The target is a type II toxin-antitoxin system RelE/ParE family toxin from Chloracidobacterium sp.

Target sequence: MKARFHRLERLELKSAVEYYNREEPGLGDIFGRIVREATSELRAEPQRWPVFEGRIRRYFLKKFRYVLLYAESQGSILVVAVMHSSRKPGYWKDRVD

Starting nanobody, numbered sequentially rather than by an antibody scheme: QVQLVESGGGLVQAGGSLRLSCAASGRTFSIFAIGWFRQAPGKEREFVAAIIWDGDRTYYADSVKGRFTISRDNAKNTVYLQMNSLKPEDTAVYYCAAVSTLGIGLRRVSAYDYWGQGTQVTVSS

Backbone model:
Amino acid sequence: MKARFHRLERLELKSAVEYYNREEPGLGDIFGRIVREATSELRAEPQRWPVFEGRIRRYFLKKFRYVLLYAESQGSILVVAVMHSSRKPGYWKDRVD
Amino acid sequence: QVQLVESGGGLVQAGGSLRLSCAASGRTFSIFAIGWFRQAPGKEREFVAAIIWDGDRTYYADSVKGRFTISRDNAKNTVYLQMNSLKPEDTAVYYCAAVSTLGIGLRRVSAYDYWGQGTQVTVSS
């Protein structure tokens, strides 16, 4: 099962990695690794985490105050948001249809 | 919930060494990082060093690089700060702090959720 990021979500991931690397060398690399580990969990157990809205599920990232919003689609995982936990809910909805 | 207890502070002459300990208890599984901070009288609490709980990554304030070493004993849930070549300017109360879920950078006081009570380090000339 594949996990994919929407174009805008890849930019969110890149921005977070860059932010943490500016704070400390290598910290953003740890963030990136933890996102990759999260997507491995999502691929292994796509329905383990609660439905947040519609078909979108919510995974609270380990170690960082970020949330992955994802959906299962035809045997793969689509990550539709990589957002700081303090961000306003719903901004990602224009990305999913 | 995480509790932190510092120990190992004391009085030492300039050029000497001390080893501080930070013993963690409670939900230690969830810890992402432990940091050491220090506060001299009349000054703000400042970053000294941090260690990623899982990891091979450590970070140091420029003022302590090469003199201080942060390390961890996973079996004892304890983080150490080995302080060598101590200077009078290192005199402060030293605090350890823990964060489970990082929202901002590791050098910032506000990044940390749990704090110990502090241990006094005094370096005489």
């Amino acid at each position: 099962m594949k996990a994919r990021f929407h174009r805008l979500e890849r930019l969110e991931l890149k921005s977070a990695v860059e932010y943490y690397n500016r704070e400390e060398p290598g910290l953003g690399d740890i963030f990136g690794r933890i996102v990759r580990e999260a997507t491995s969990e999502l691929r292994a157990e796509p329905q383990r985490w609660p439905v947040f809205e519609g078909r979108i599920r919510r995974y609270f990232l380990k170690k960082f105050r970020y949330v992955l919003l994802y959906a299962e689609s035809q045997g793969s995982i689509l990550v539709v948001a990589v957002m700081h936990s303090s961000r306003k809910p719903g901004y990602w909805k224009d990305r999913v249809d | 919930q995480v509790q932190l207890v510092e120990s190992g502070g004391g009085l030492v002459q300039a050029g000497g060494s001390l080893r501080l300990s930070c013993a963690a208890s409670g939900r230690t599984f969830s810890i992402f990082a432990i940091g050491w901070f220090r506060q001299a009288p009349g000054k703000e609490r400042e970053f000294v060093a941090a260690i990623i709980w899982d990891g091979d990554r450590t970070y140091y304030a420029d003022s302590v690089k090469g003199r201080f070493t942060i390390s961890r004993d996973n079996a004892k849930n304890t983080v150490y700060l080995q302080m060598n070549s101590l200077k009078p300017e290192d005199t402060a109360v030293y605090y350890c702090a823990a964060v489970s879920t990082l929202g901002i950078g590791l050098r910032r006081v506000s990044a940390y959720d749990y704090w110990g009570q502090g241990t006094q380090v005094t370096v005489s000339s």

All structures and outcomes here come from computer prediction, not from laboratory measurement.

## Mutant 1

With the starting nanobody as the template, what does Ile31Asp/Leu106Lys/Arg107Asn do?

Prediction: It sharply diminishes binding, and no reliable pose emerges. In the template's CDR3, Leu106 rests against target Leu27 and Arg107 forms a salt bridge with target Glu24, while Ile31 in CDR1 only grazes target Lys63. Losing a hydrophobic contact and a charge pair together may explain the drop.

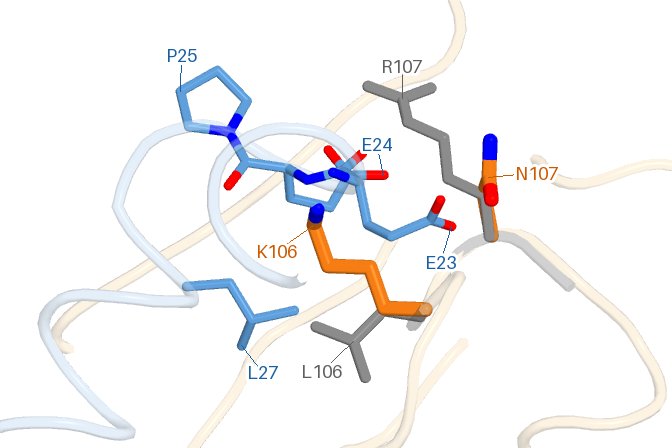
Leu106Lys/Arg107Asn overlaid on the template's pose near target Glu24 and Leu27, with old side chains gray, new ones orange and target residues blue. The close-ups each come from a single predicted structure, whose polar contacts are dashed; the text goes by what most predictions agree on, which may be fewer bonds.

## Mutant 2

How does Leu102Met/Arg107Phe fare?

Prediction: Binding diminishes greatly, with no trustworthy pose. Leu102 in CDR3 nestles among target Tyr20, Leu27 and Phe64, and its backbone hydrogen-bonds to that of target Lys63 and Arg65. Methionine may fit there less snugly, and phenylalanine cannot pair with the charge of target Glu24.

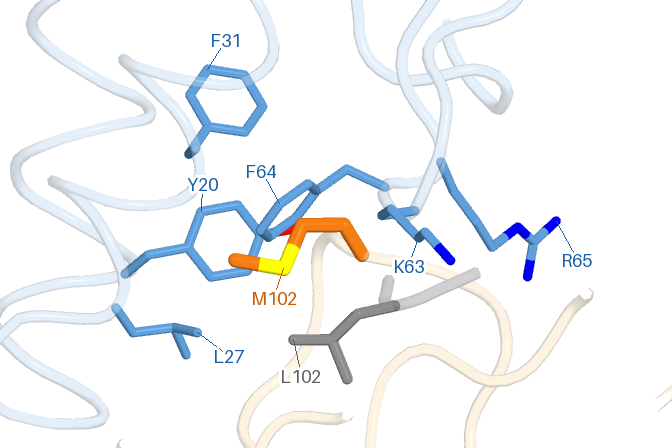
Leu102Met overlaid on the template's pose near target Tyr20, Leu27 and Phe64.

## Mutant 3

What happens with Ser100Leu/Leu102Tyr in CDR3?

Prediction: The pair diminishes binding and leaves the pose uncertain. Ser100 only brushes target Lys63, whereas Leu102 is central to the interface. A bulky tyrosine could crowd the leucine's hydrophobic site, though the neighboring replacement may contribute.

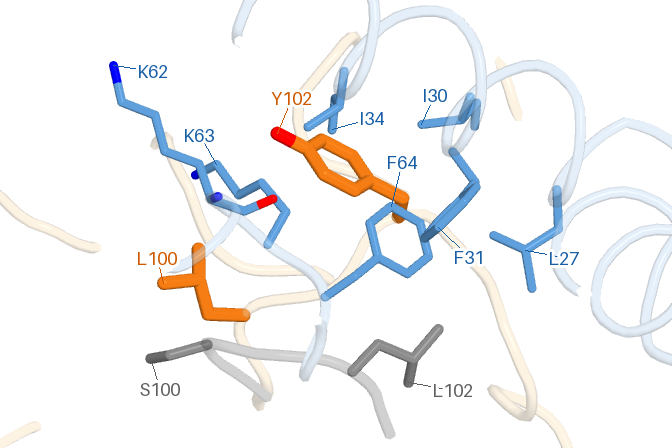
Ser100Leu/Leu102Tyr overlaid on the template's pose near target Leu27, Lys63 and Phe64.

## Mutant 4

What is the effect of Tyr59Trp/Gly103Asp/Arg107Gln?

Prediction: It boosts binding greatly and becomes the template. In CDR2, Trp59 keeps tyrosine's contact with target Glu24 and hydrogen bond to the target Pro25 backbone, and its larger ring also reaches target Leu27 and Ile30. Asp103 lies against target Arg65 and, like glycine, bonds to target Tyr20 and His84. Gln107 trades the salt bridge for hydrogen bonds with target Glu23 and Glu24. Wider hydrophobic coverage plausibly helps, but no replacement can be credited alone.

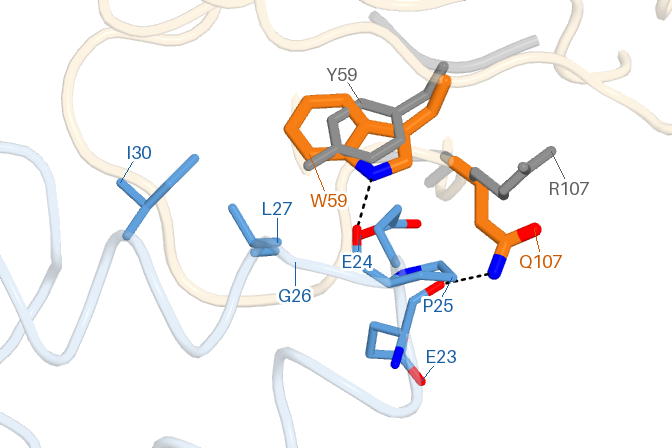
Tyr59Trp/Arg107Gln beside target Glu23, Glu24, Pro25, Leu27 and Ile30.

## Mutant 5

How does the template respond to Asp103Ala/Gly105Asn in CDR3?

Prediction: Binding is much diminished, and the complex has no dependable pose. Alanine removes the carboxylate near target Arg65 and His84, but the starting glycine managed without one. Gly105 skims target Tyr19, Glu23 and Glu24, where a side chain might crowd the surface or distort the loop.

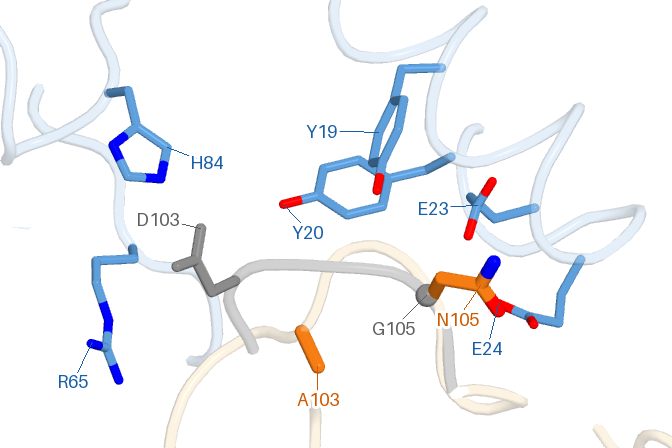
Asp103Ala/Gly105Asn overlaid on the template's pose near target Tyr19, Arg65 and His84.

## Mutant 6

Where does Arg57Gly/Leu106His lead?

Prediction: Binding diminishes steeply, without a credible pose. Arg57 in CDR2 bonds to the target Pro25 backbone and leans on target Ile30, while Leu106 covers target Glu24 and Leu27. Glycine removes one side chain, and the more polar histidine probably substitutes poorly for the other.

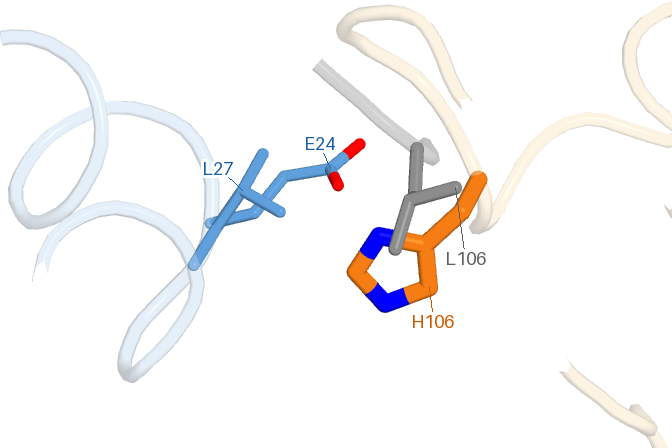
Leu106His beside target Glu24 and Leu27.

## Mutant 7

What follows from Arg57Leu/Asp103Met?

Prediction: The mutant diminishes binding. Leu57 touches target Gly26 and Ile30 but loses the hydrogen bond to target Pro25. Met103 lies against target Arg65 and His84, with its backbone bonding to target Tyr20 and His84. The added packing apparently does not repay the lost polar side chains.

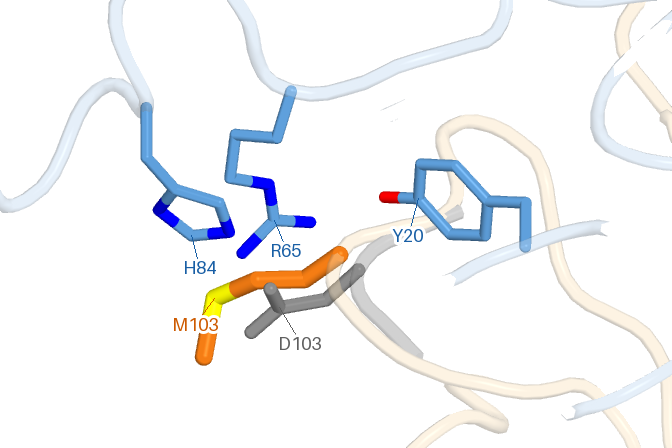
Asp103Met beside target Tyr20, Arg65 and His84.

## Mutant 8

How about Asp103Asn/Leu106Glu?

Prediction: Binding is strongly diminished, and the pose is unresolved. Asparagine keeps aspartate's shape near target Arg65 but drops its charge. Glutamate seems the harsher change, putting a negative charge where leucine covered target Leu27 and the acidic target Glu24.

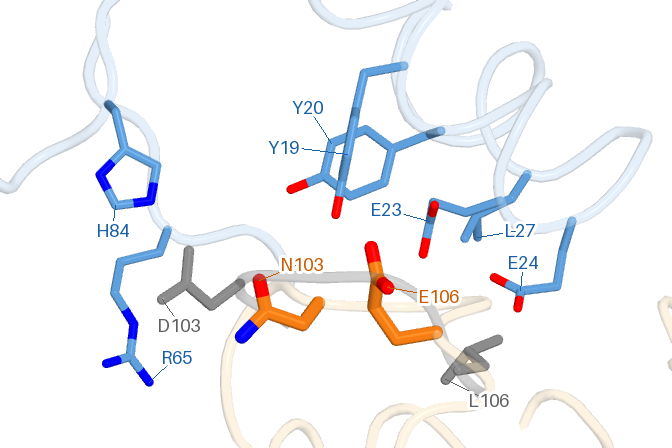
Asp103Asn/Leu106Glu overlaid on the template's pose near target Glu24, Leu27 and Arg65.

## Mutant 9

What does Trp59His/Ile104Met do?

Prediction: It diminishes binding severely, giving no reliable pose. Histidine can still donate a hydrogen bond, but its small ring is unlikely to span target Glu24, Leu27 and Ile30 as tryptophan does. Ile104 in CDR3 hardly meets target Tyr19 and Tyr20, so its part is unclear.

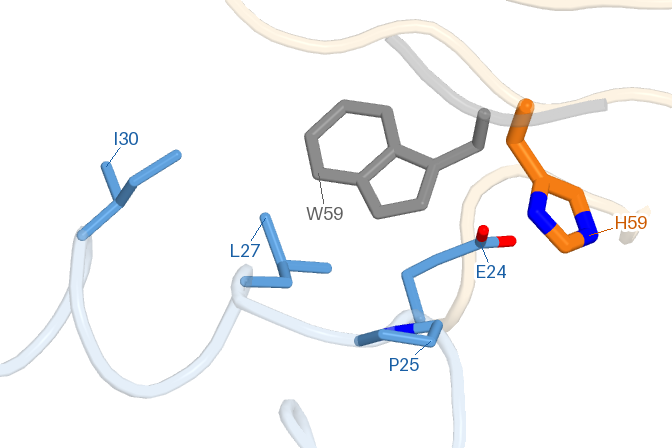
Trp59His beside target Glu24, Pro25, Leu27 and Ile30.

## Mutant 10

How does Phe29Asp/Trp59Tyr/Leu106Ile compare with the template?

Prediction: Binding diminishes by a wide margin. In CDR1, where Phe29 grazed target Lys63, Asp29 gains a backbone hydrogen bond to it. Tyr59 still bonds to target Pro25 but misses target Leu27 and Ile30, and Ile106 also loses target Leu27. Uncovering this hydrophobic patch is a likely cost, even with conservative replacements.

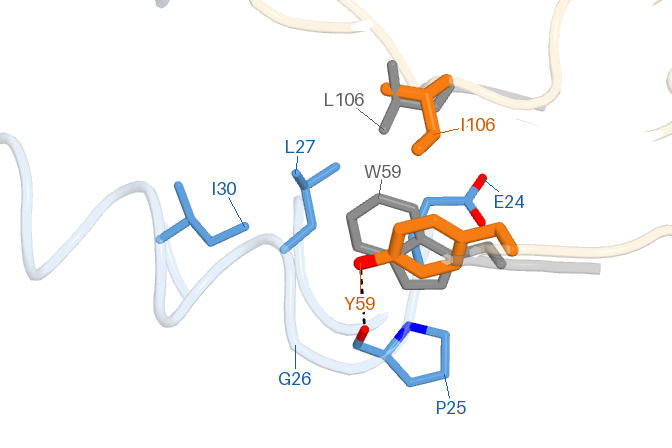
Trp59Tyr/Leu106Ile beside target Glu24, Pro25, Leu27 and Ile30.

## Mutant 11

What comes of Phe32Asp/Thr101Gln/Leu106Asn?

Prediction: Binding is heavily diminished, with no convincing pose. Phe32 in CDR1 sits against target Leu27, Ile30, Lys63 and Phe64, and Thr101 in CDR3 against target Phe64 and Arg65. Making both Phe32 and Leu106 polar probably strips the cover from target Leu27, obscuring any effect of Gln101.

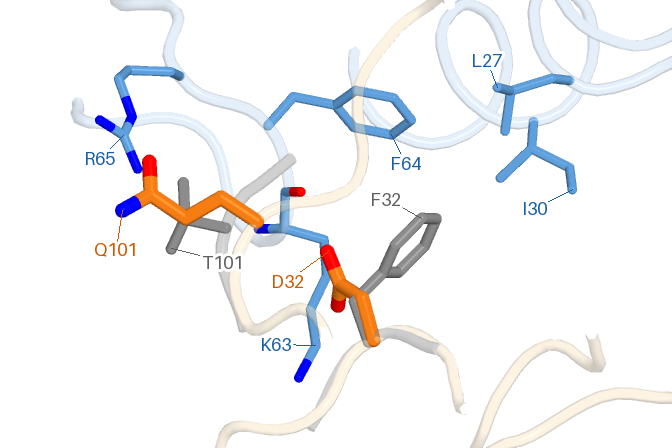
Phe32Asp/Thr101Gln overlaid on the template's pose near target Leu27, Phe64 and Arg65.

## Mutant 12

And Arg57Asn/Leu102Gln/Leu106Asn?

Prediction: This combination sharply diminishes binding and cannot be placed with confidence. Both leucines contact target Leu27, and Leu102 also meets target Phe64, surfaces that amides should suit poorly. The shorter Asn57 may also fall short of target Pro25.

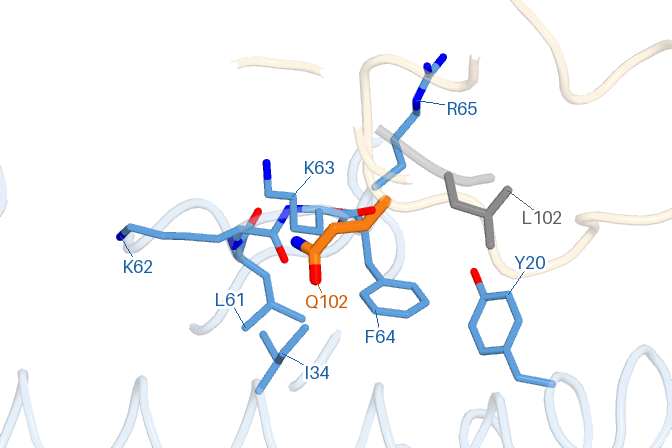
Leu102Gln overlaid on the template's pose near target Tyr20, Lys63, Phe64 and Arg65.

## Mutant 13

What is the effect of Gly55Ser/Val109Leu?

Prediction: The pair boosts binding and is carried forward as the template. Neither position 55 in CDR2 nor 109 in CDR3 touches the target steadily, before or after. Binder Gln107 gains a hydrogen bond to target Glu23, perhaps through a shift in the loop, but direct contacts do not explain the result.

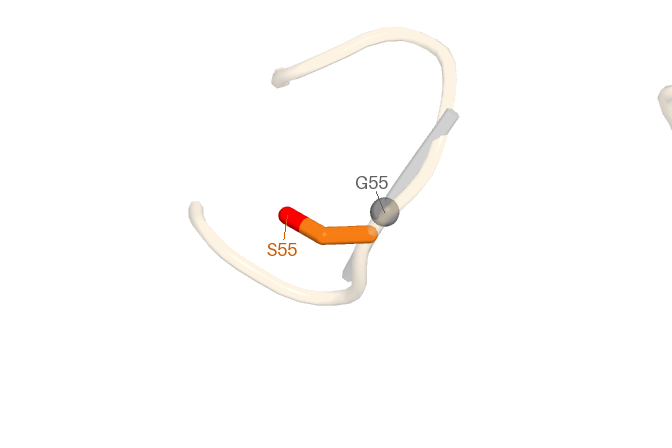
Gly55Ser, with no target residue close enough to be drawn.

## Mutant 14

How does Arg57Gly/Thr101Ile/Ile104Phe fare?

Prediction: Binding is diminished. Ile101 keeps threonine's contacts with target Phe64 and Arg65 and adds a backbone bond to the latter, while Phe104 stays peripheral. Gly57 gives up the bond to target Pro25, and binder Gln107 loses its new bond to target Glu23. These losses may outweigh the gains.

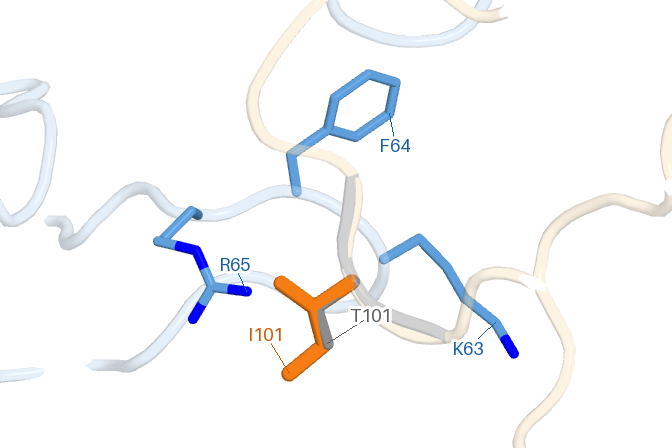
Thr101Ile beside target Lys63, Phe64 and Arg65.

## Mutant 15

What happens with Trp59Arg/Ile104Met/Arg108Tyr?

Prediction: A large drop in binding comes with no dependable pose. Arginine replaces the broad ring lying on target Glu24 and Leu27, and tyrosine cannot keep the salt bridge from Arg108 in CDR3 to target Glu23. Either could be costly, and Met104 is again not tested alone.

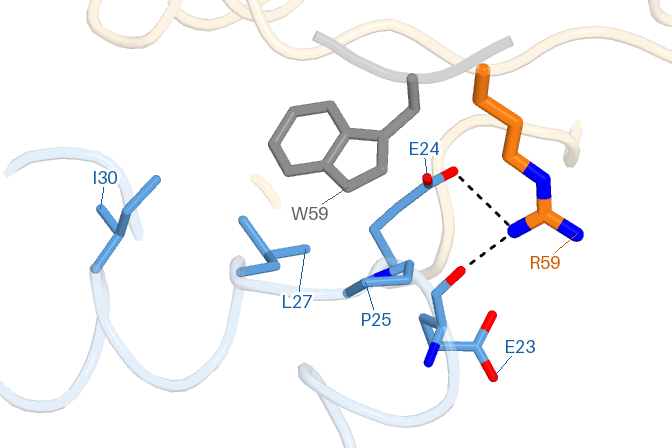
Trp59Arg beside target Glu23, Glu24, Pro25 and Leu27.

## Mutant 16

What does Phe29Leu/Ile31Phe/Gly105Ala do?

Prediction: It diminishes binding greatly, leaving the pose in doubt. Phe29 and Ile31 only brush target Lys63, and Gly105 makes little contact, so lost interactions do not account for this. As in mutant 5, the loop may need glycine at 105, or CDR1 may change shape.

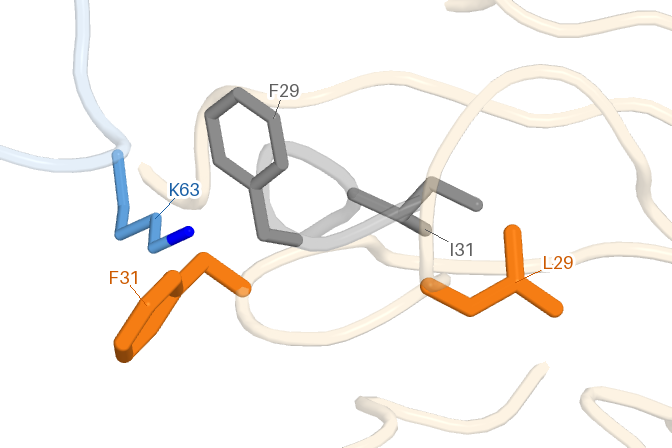
Phe29Leu/Ile31Phe overlaid on the template's pose near target Lys63.

## Mutant 17

Where does Phe32Gly/Ile104Ala leave the design?

Prediction: Binding diminishes steeply, and no pose is reliable. Glycine removes the ring that bridges target Leu27, Ile30, Lys63 and Phe64. That gap is the likelier cause, since Ile104 has so little contact with the target.

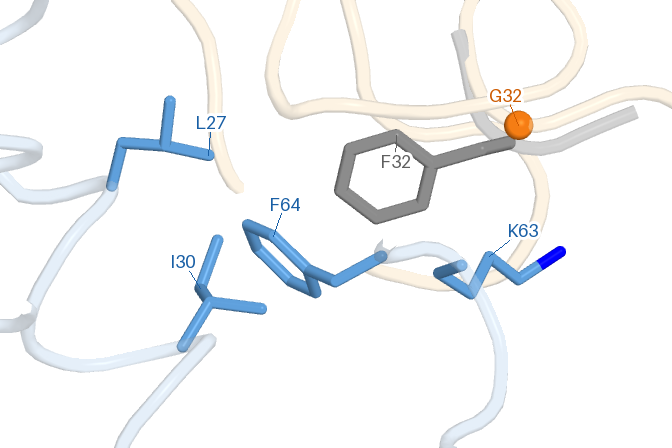
Phe32Gly beside target Leu27, Ile30, Lys63 and Phe64.

## Mutant 18

How does the template respond to Thr101Lys/Asp103Gly?

Prediction: Binding is boosted, and the mutant becomes the template. Lys101 keeps threonine's contacts with target Phe64 and Arg65, adds target Lys63 and hydrogen-bonds to the target Leu61 backbone. Gly103 gives up aspartate's contact with target Arg65 but bonds through its backbone to target Tyr20 and His84. Binder Leu102 regains target Tyr20, and binder Gly105 bonds to target Tyr19. Lysine's reach and glycine's flexibility may together seat the loop better.

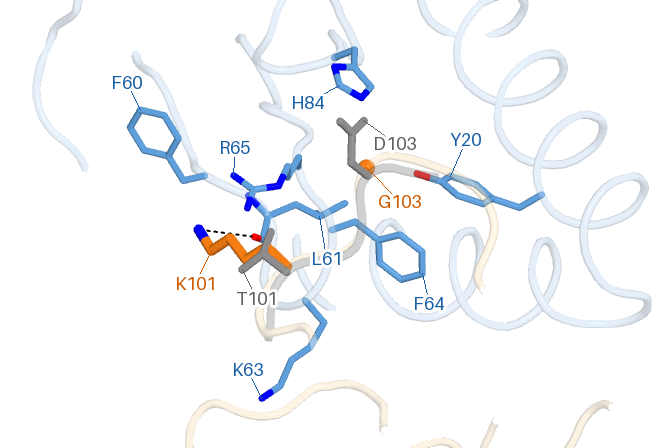
Thr101Lys/Asp103Gly beside target Tyr20, Leu61, Phe64, Arg65 and His84.

## What the target favors

Mutant 18 is the best design overall, with a confidently modelled interface and much stronger predicted binding than the start. It carries Gly55Ser/Tyr59Trp/Thr101Lys/Arg107Gln/Val109Leu, with position 103 back to glycine.

Final sequence: QVQLVESGGGLVQAGGSLRLSCAASGRTFSIFAIGWFRQAPGKEREFVAAIIWDSDRTWYADSVKGRFTISRDNAKNTVYLQMNSLKPEDTAVYYCAAVSKLGIGLQRLSAYDYWGQGTQVTVSS

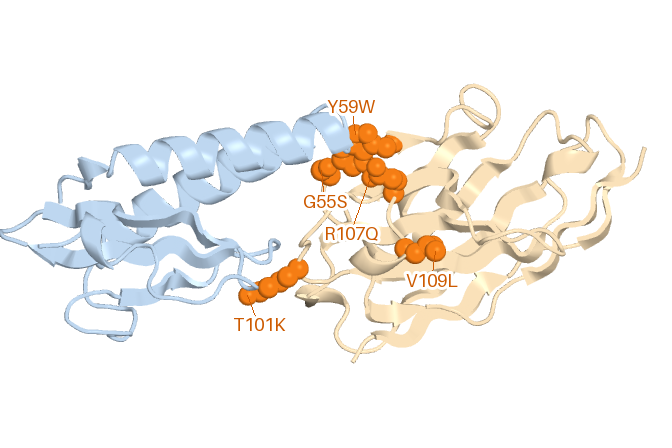
The final complex, with the target pale blue, the binder pale orange and side chains that differ from the start as orange spheres.

Because replacements always came in groups, preferences at single positions are inferences. The predictions favor hydrophobic cover over target Leu27, Ile30 and Phe64, supplied by an aromatic ring at binder position 32, tryptophan at 59 and leucines at 102 and 106.

Around that core, they favor long polar side chains on the binder: Arg57 and Lys101 reaching the backbone of target Pro25 and Leu61, Gln107 and Arg108 engaging target Glu23, and Asp113 pairing with target Arg65. The CDR3 backbone bonds to target Tyr19, Tyr20, Lys63, Arg65 and His84, and glycine at 103 and 105 suits this arrangement, although aspartate is tolerated at 103.

The predictions argue against shrinking the binder's rings at 32 or 59, removing Arg57, adding a side chain at 105, or replacing Leu102 or Leu106, whether with polar residues or with close hydrophobic relatives.